# Engineering an antibody Fv against a RelE/ParE family toxin

The target is a type II toxin-antitoxin system RelE/ParE family toxin from Varibaculum.

Target sequence: MSARYTVSYTRAAYNDLRGISSYISNSLLAPESAKRQTENLREQIRDLDTLPLRYPLVGWEPWRSMGIRRVAAGKYVIFYEVDENQEKVEVIRVVYSGRNLEEITKDLEK

Starting Fv, numbered sequentially along each chain: VH: QVQLVESGAEVKKPGSSVKVSCKASGGTFSDAEDSWVRQAPGRGLEWMGRFSLSRDRANYAQNFPGRVTITADKSTSTVYMELRSLTSDDTAVYYCARILELFVLAVWGQGTMVTVSS VL: AIRMTQSPSTLSASVGDRVTITCRASQTILPALAWYQQKPGKAPKLLIYDADILQSGVPSRFSGSGSGTEFTLTISSLQPDDFATYYCQQYYDVSGWTFGQGTRLEIK

Predicted starting complex, target first:
Amino acid sequence: MSARYTVSYTRAAYNDLRGISSYISNSLLAPESAKRQTENLREQIRDLDTLPLRYPLVGWEPWRSMGIRRVAAGKYVIFYEVDENQEKVEVIRVVYSGRNLEEITKDLEK
Amino acid sequence: QVQLVESGAEVKKPGSSVKVSCKASGGTFSDAEDSWVRQAPGRGLEWMGRFSLSRDRANYAQNFPGRVTITADKSTSTVYMELRSLTSDDTAVYYCARILELFVLAVWGQGTMVTVSS
Amino acid sequence: AIRMTQSPSTLSASVGDRVTITCRASQTILPALAWYQQKPGKAPKLLIYDADILQSGVPSRFSGSGSGTEFTLTISSLQPDDFATYYCQQYYDVSGWTFGQGTRLEIK
């Protein structure tokens, strides 16, 4: 039986999630579609509690060397890190997939 | 609006099992996530576990090891919680509750009183 | 598991009073915290999520604040309808939610 990981998030990831939720609630004209996007994002984050190494490392540094992985969730990309020894997953960022993903790395270094 | 209606009160003997139902009306059931939360008389709230309809998968709180099974029937829009090996400590009101915003329990059923006595 | 501790356990107050209830977490939980109101014989009702966001339909006399490990719920002018028990709940651990033990707000 696979290990069940604890999943949590950084402050930056939490702020990303809060911003996404607020944007969807306030900005979209199709509230049921917006609700489905939020639900899919939630479920994809929770799915990281099993087999979290199944998704690829990011392709750029320094995140690749830090072991940061990515997974798509609809229009969003979830970046996360796995601590196998403590059986923990930490969601680092959640971003709209239309953004320049390498620039997001630079923003985090500041 | 989403409404959650639970099954009626139950009286059970120690050692038996109870299965409480939670029927949803309104909203989209296939994308839903429902949790079970219990409350012993005069006590606080205790999360028991959840079921994700989109993933067809349950997750359980660590303080109910092996005693809880949460399932769903999409054809009837109903989620079930079964608690096994009952003791008098399991006497409580059992609530189902639904997430509306990411991880927040916004819609609650009316509660099901389960009394465990000899 | 992340322990949530509320204080006080019981609070007596009069209509019109400003009341504050505190919730402390055993570790930082960011503002991933909800507040619920429960009246006798009824299900809990969500008041506040993300520590400071009011749920739709909740009166503006309710407010929340805090981050990290210490959070507060404030009622600016207590009304008779606010007589209830209040619970905080963390959802920082996405698979291990826990509630505070509750604060019972009684009318003097």

All structures and binding outcomes here are a model's predictions, not measurements.

## Candidate 1

The edits are VH E101->D / VL S95->N. In CDR-H3, E101 hydrogen-bonds to target S21, while S95 in CDR-L3 grazes target D49.

Computed binding goes up, and this candidate becomes the template for further edits. VH D101 forms a salt bridge with target R18, and VL N95 hydrogen-bonds to target D49 and the R46 backbone. Either improved polar pairing could explain the gain.

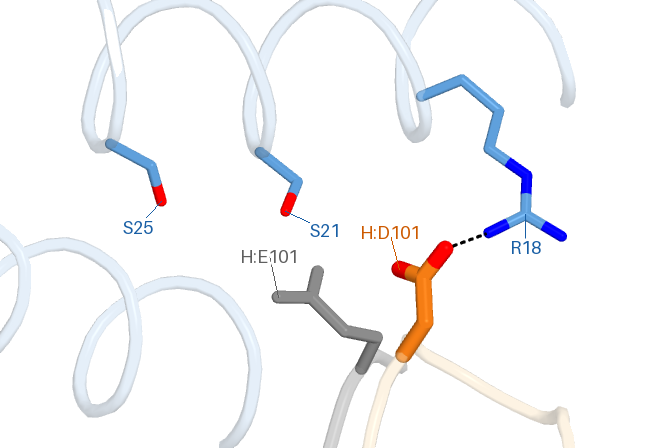
VH E101->D, old side chain gray and new orange, with target R18, S21 and S25 in blue. Throughout, dashed lines are the polar contacts of just the one model drawn; a bond that most other predictions lack is treated as absent in the text.

## Candidate 2

VH V104->I / VL W97->F alters CDR3 residues that only brush target R18 and R46, respectively.

The candidate scores far above the template and replaces it. Both new side chains remain marginal contacts, leaving the gain unexplained locally. Elsewhere, VH D31 gains a salt bridge to target R36 and VH R55 a hydrogen bond to target N40, so the effect may be indirect.

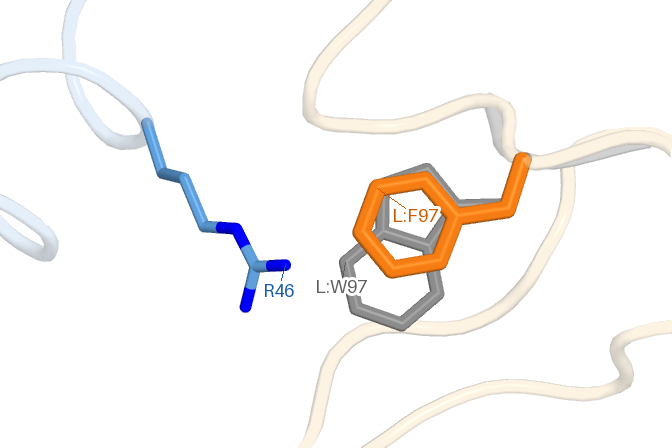
VL W97->F beside target R46.

## Candidate 3

VH R55->Y / VH R57->Y replaces CDR-H2 arginines that both form salt bridges with target D47. R55 also contacts target N40 and E43.

By the model, this candidate is far less likely to bind, and the template stays. VH Y55 rests against target E43, while VH Y57 makes only glancing contacts. Neutral rings probably cannot replace the charge pairing with target D47.

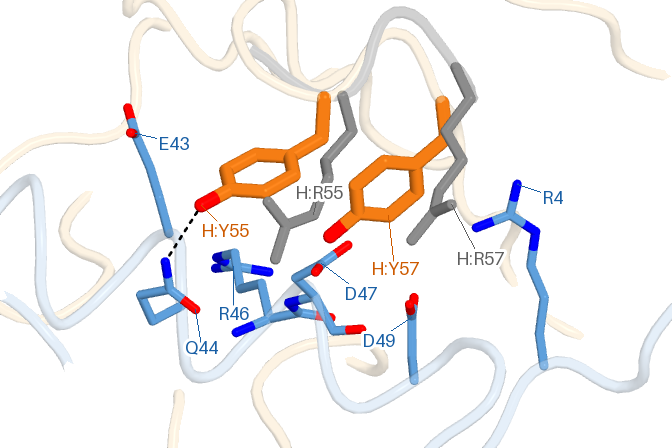
VH R55->Y / VH R57->Y near target E43, D47 and D49, with the template laid onto the new pose.

## Candidate 4

Next comes VH S52->Q / VH R55->I / VH I99->A. S52 hydrogen-bonds to target E43, R55 pairs with target D47, and I99 lies against target R42.

Computed binding falls steeply, and the edits are dropped. The model cannot place this Fv reliably, so its new contacts are unknown. Lost polar bonds and reduced packing are both plausible causes.

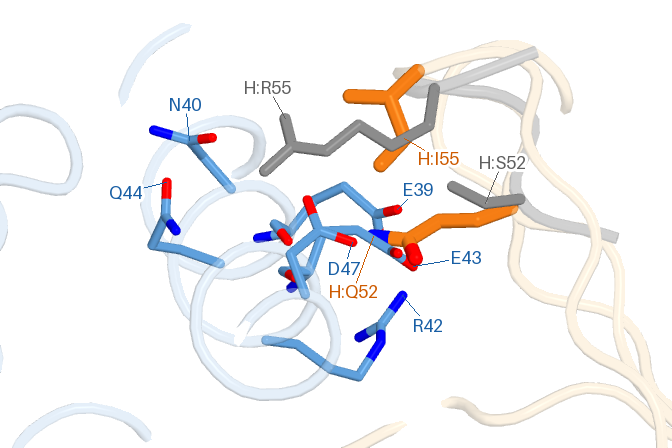
VH R55->I / VH S52->Q laid onto the template's pose, near target N40, E43 and D47.

## Candidate 5

VH R50->F / VH L102->H / VL Y91->M spans three loops. R50 forms a salt bridge with target E43, and L102 sits on the target helix at L17, R18 and S21. Y91 touches target Y14, and its backbone bonds to target Y9.

The candidate is far inferior by the score and is discarded. No dependable binding geometry emerges. Removing a paired charge or making a hydrophobic contact polar could each contribute.

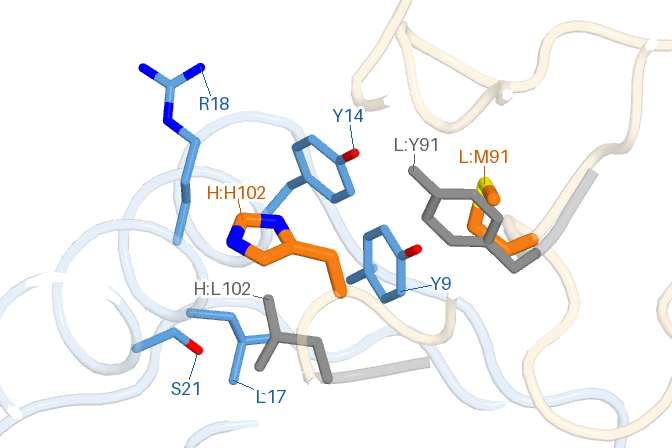
VH L102->H / VL Y91->M with target Y9, Y14, L17, R18 and S21.

## Candidate 6

The edits are VH E33->Q / VH R57->K. E33 in CDR-H1 forms salt bridges with target R42 and R46, despite lying near target E43. R57 pairs with target D47.

The result scores far below the template, which stands. VH K57 keeps its bridge, but VH Q33 offers only hydrogen bonds, to target E39, E43 and R46. The bridge from VH R50 to target E43 also disappears. Neutralizing VH E33 may upset a network of alternating charges, although that edit is not tested alone.

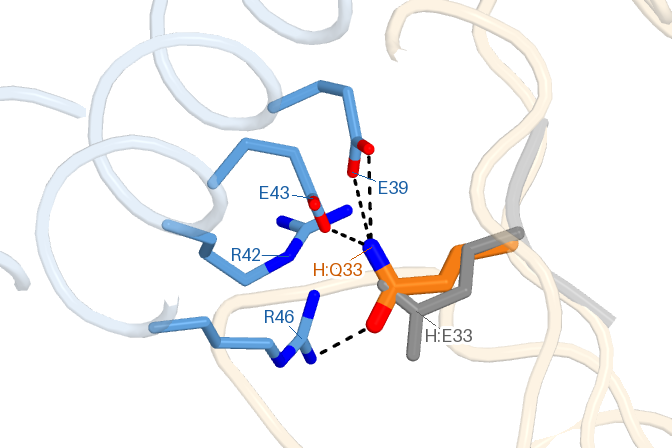
VH E33->Q among target E39, R42, E43 and R46.

## Candidate 7

In VH S30->T / VL Y91->R, the outgoing serine skims target R36, and the tyrosine contacts target Y9 and Y14.

Computed binding drops sharply, so neither edit is kept. VH T30 has no stable contact. VL R91 retains the backbone bond to target Y9 but loses the packing against Y14, suggesting that the aromatic ring matters. Salt bridges to target R18 and R36 also vanish.

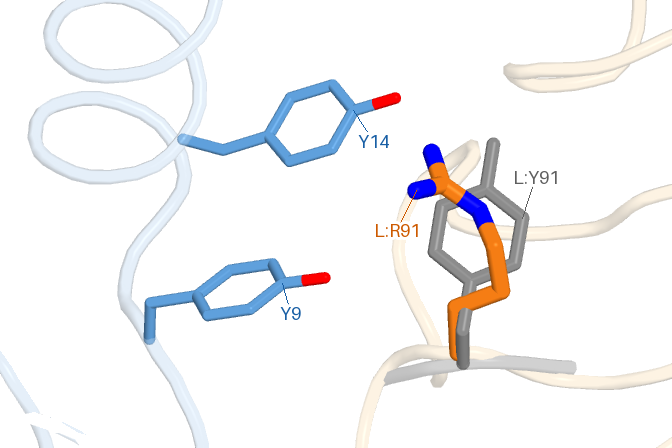
VL Y91->R beside target Y9 and Y14.

## Candidate 8

This candidate carries VH D31->N / VH L53->P / VL G96->L. D31 forms a salt bridge with target R36, while the others make no lasting target contact.

It is superior by the score and becomes the template. VH N31 merely grazes target E39, and VH P53 and VL L96 stay out of steady contact. However, VH R55 gains a bond to the target N40 backbone and VH R57 a bridge to target D49, while VH E33 loses its bridge to target R42. The edits may help by repositioning neighboring residues.

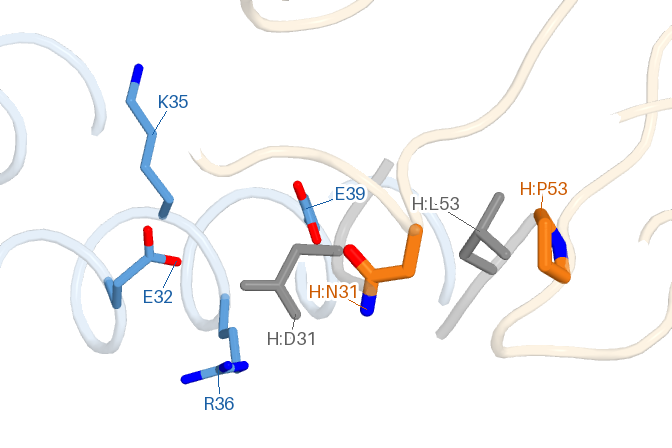
VH D31->N / VH L53->P near target E32, K35, R36 and E39.

## Candidate 9

VL D93->N / VL V94->F changes CDR-L3 beside a target strand. D93 brushes target T6 and V7. V94 nestles among target V7, Y9 and R46, with a backbone-to-backbone hydrogen bond to V7.

The model finds binding much less likely, and the template is retained. VL N93 remains peripheral, while VL F94 keeps valine's contacts and also reaches target R42 and I45. The larger ring may displace its neighbors, since VH L102 loses its backbone bond to target R42, but the lost charge could also matter.

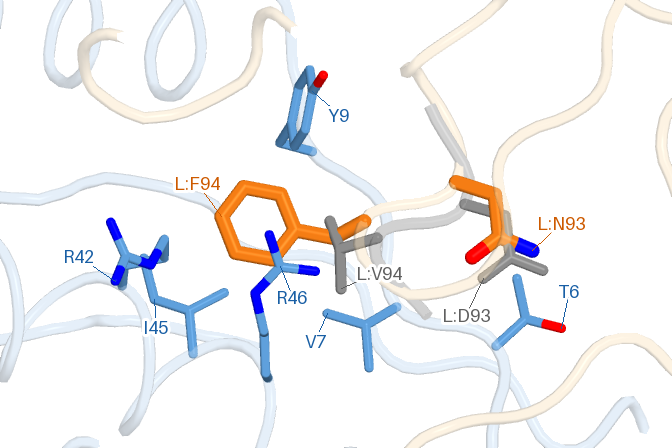
VL D93->N / VL V94->F with target V7, Y9, R42, I45 and R46.

## Candidate 10

The edits are VH L102->F / VL I53->T. L102 now lies across target Y14, L17, R18 and S21, and I53 only skims target R18.

Computed binding is essentially unchanged, so the template stays. VH F102 keeps target L17 and S21 but trades Y14 and R18 for packing against T38, L41 and R42. VL T53 has no steady contact. Gains and losses appear to balance.

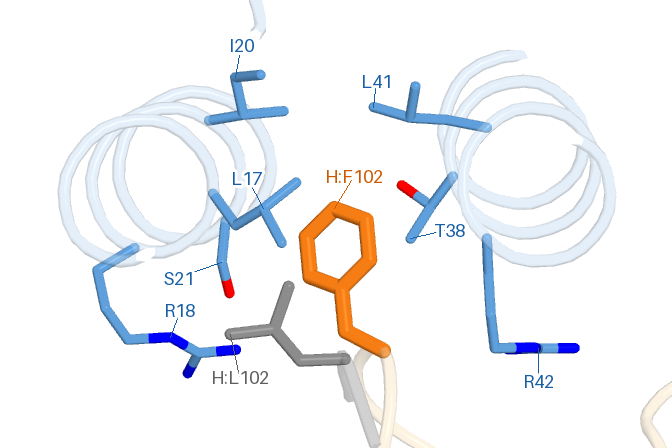
VH L102->F among target L17, S21, T38, L41 and R42.

## Candidate 11

In VH R55->F / VH D101->E, the original arginine engages target N40, E43 and D47. The aspartate, in this template, hydrogen-bonds to target S21.

The candidate scores below the template and is set aside. VH E101 bonds to target S25 instead. VH F55 lies against target E39, N40 and E43 without arginine's polar bonds, a likely cost that agrees with the tyrosine and isoleucine candidates.

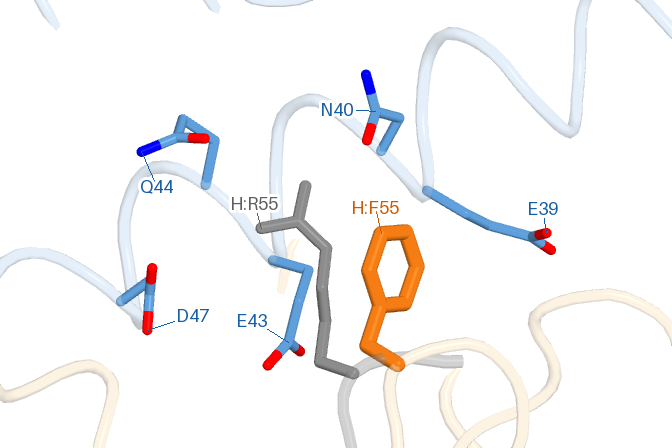
VH R55->F beside target E39, N40, E43 and D47.

## Candidate 12

Next is VH T28->R / VL N95->R. T28 lightly touches target E32, while N95 rests on target R46 and bonds to its backbone.

Computed binding goes down markedly, and the template holds. VL R95 gains a salt bridge to target D49 and a bond to the Y5 backbone, but leaves R46. VH R28 lands near the positive target R36. Repulsion, the lost backbone bond or both may outweigh the new contacts.

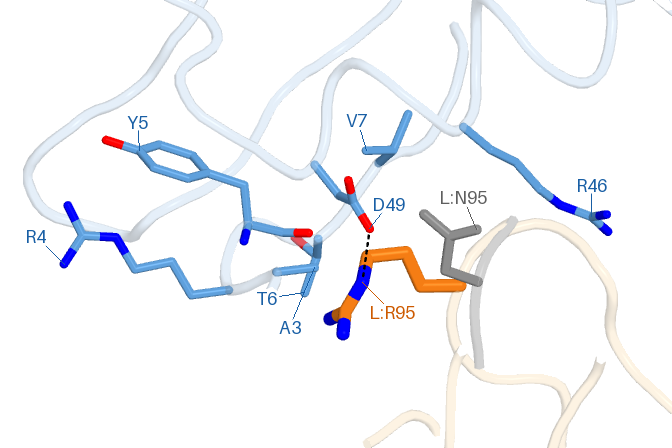
VL N95->R with target Y5, V7, R46 and D49.

## Candidate 13

VL L30->F / VL N95->Y introduces aromatic rings. L30 in CDR-L1 covers target Y9, T10 and R11, and N95 bonds to the target R46 backbone.

By the score, this candidate is greatly inferior and is not kept. VL F30 retains only target R11, and VL Y95 turns to target R4. Both sites may suit compact side chains, though their contributions cannot be separated.

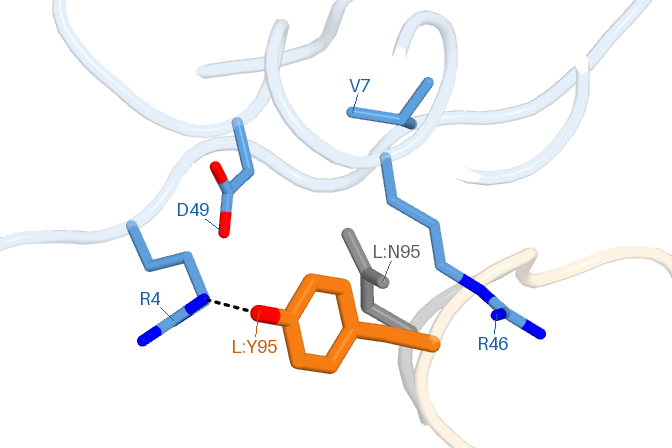
VL N95->Y near target R4, V7, R46 and D49.

## Candidate 14

The edits are VH L100->F / VL Y92->R. L100 has no persistent target contact, whereas Y92 lies along target S8 and Y9.

The candidate scores about level with the template, which remains. VH F100 still makes no steady contact. VL R92 contacts target Y9, bonds to its backbone and forms a salt bridge with target E90, perhaps offsetting lost packing at S8, T10 and R11 of the target.

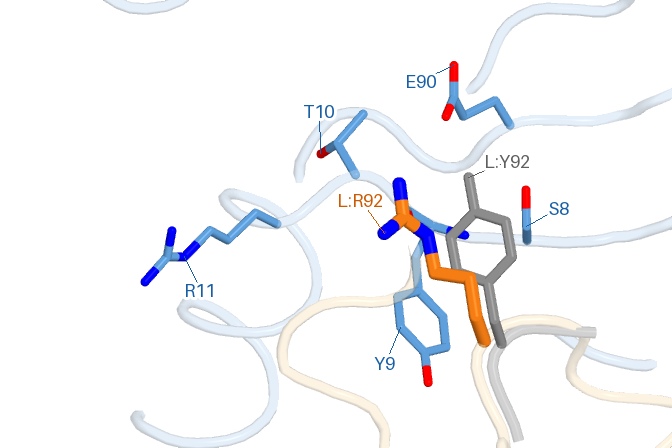
VL Y92->R with target S8, Y9 and E90.

## Candidate 15

This candidate carries VL D50->F / VL Y92->Q. D50 in CDR-L2 hydrogen-bonds to target Y14 and pairs with target R18, while Y92 rests on target S8 and Y9.

Binding is far less likely by the model, and the edits are rejected. VL Q92 preserves the strand contacts. VL F50 spreads over target Y14, L17, R18 and S21 but cannot form the salt bridge. Since VL position 92 appears tolerant, losing the aspartate is the likelier cause.

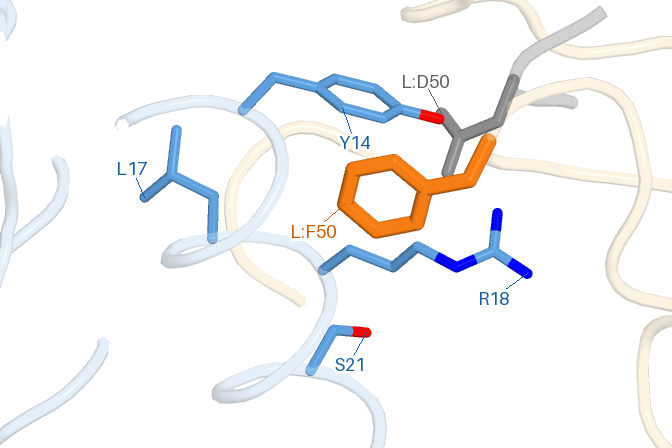
VL D50->F beside target Y14, L17, R18 and S21.

## The final design and what the target wants

Candidate 8 is the best design and scores far above the start. It carries VH D31->N / L53->P / E101->D / V104->I and VL S95->N / G96->L / W97->F, and its interface is predicted with confidence.

Final sequence: VH: QVQLVESGAEVKKPGSSVKVSCKASGGTFSNAEDSWVRQAPGRGLEWMGRFSPSRDRANYAQNFPGRVTITADKSTSTVYMELRSLTSDDTAVYYCARILDLFILAVWGQGTMVTVSS VL: AIRMTQSPSTLSASVGDRVTITCRASQTILPALAWYQQKPGKAPKLLIYDADILQSGVPSRFSGSGSGTEFTLTISSLQPDDFATYYCQQYYDVNLFTFGQGTRLEIK

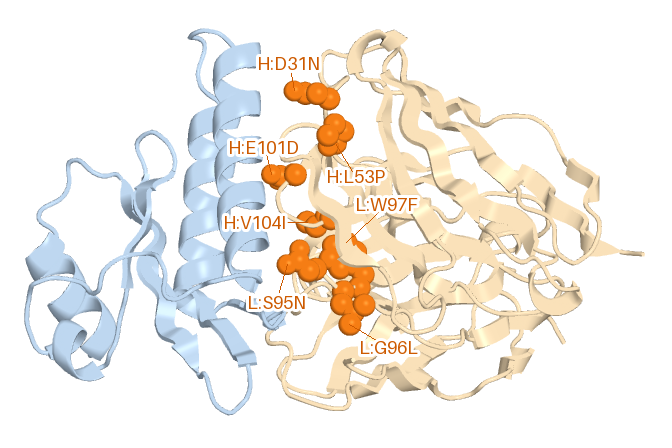
The final complex, with the target pale blue, the binder pale orange and side chains that differ from the start as orange spheres.

The predictions favor matched charges along the target helix bearing E43, R46, D47 and D49. That means an acid at VH 33 and arginines at VH 50, 55 and 57, supported by a hydrogen bond from VH S52. On the other contacted helix, they favor an acid at VL 50 facing target R18, an aromatic ring at VL 91 against target Y14, and leucine or phenylalanine at VH 102. VH I99 and F103 supply packing around target R42.

Near the target strand, the model prefers leucine at VL 30, valine at VL 94 and an asparagine at VL 95 that reaches the target R46 backbone. VH 100 and VL 92 appear more permissive.

Because edits come in groups, these preferences are inferences. They argue against neutralizing the central salt bridges, placing positive charge near target R36, or putting bulky side chains at VL 94 and 95, even when these add contacts.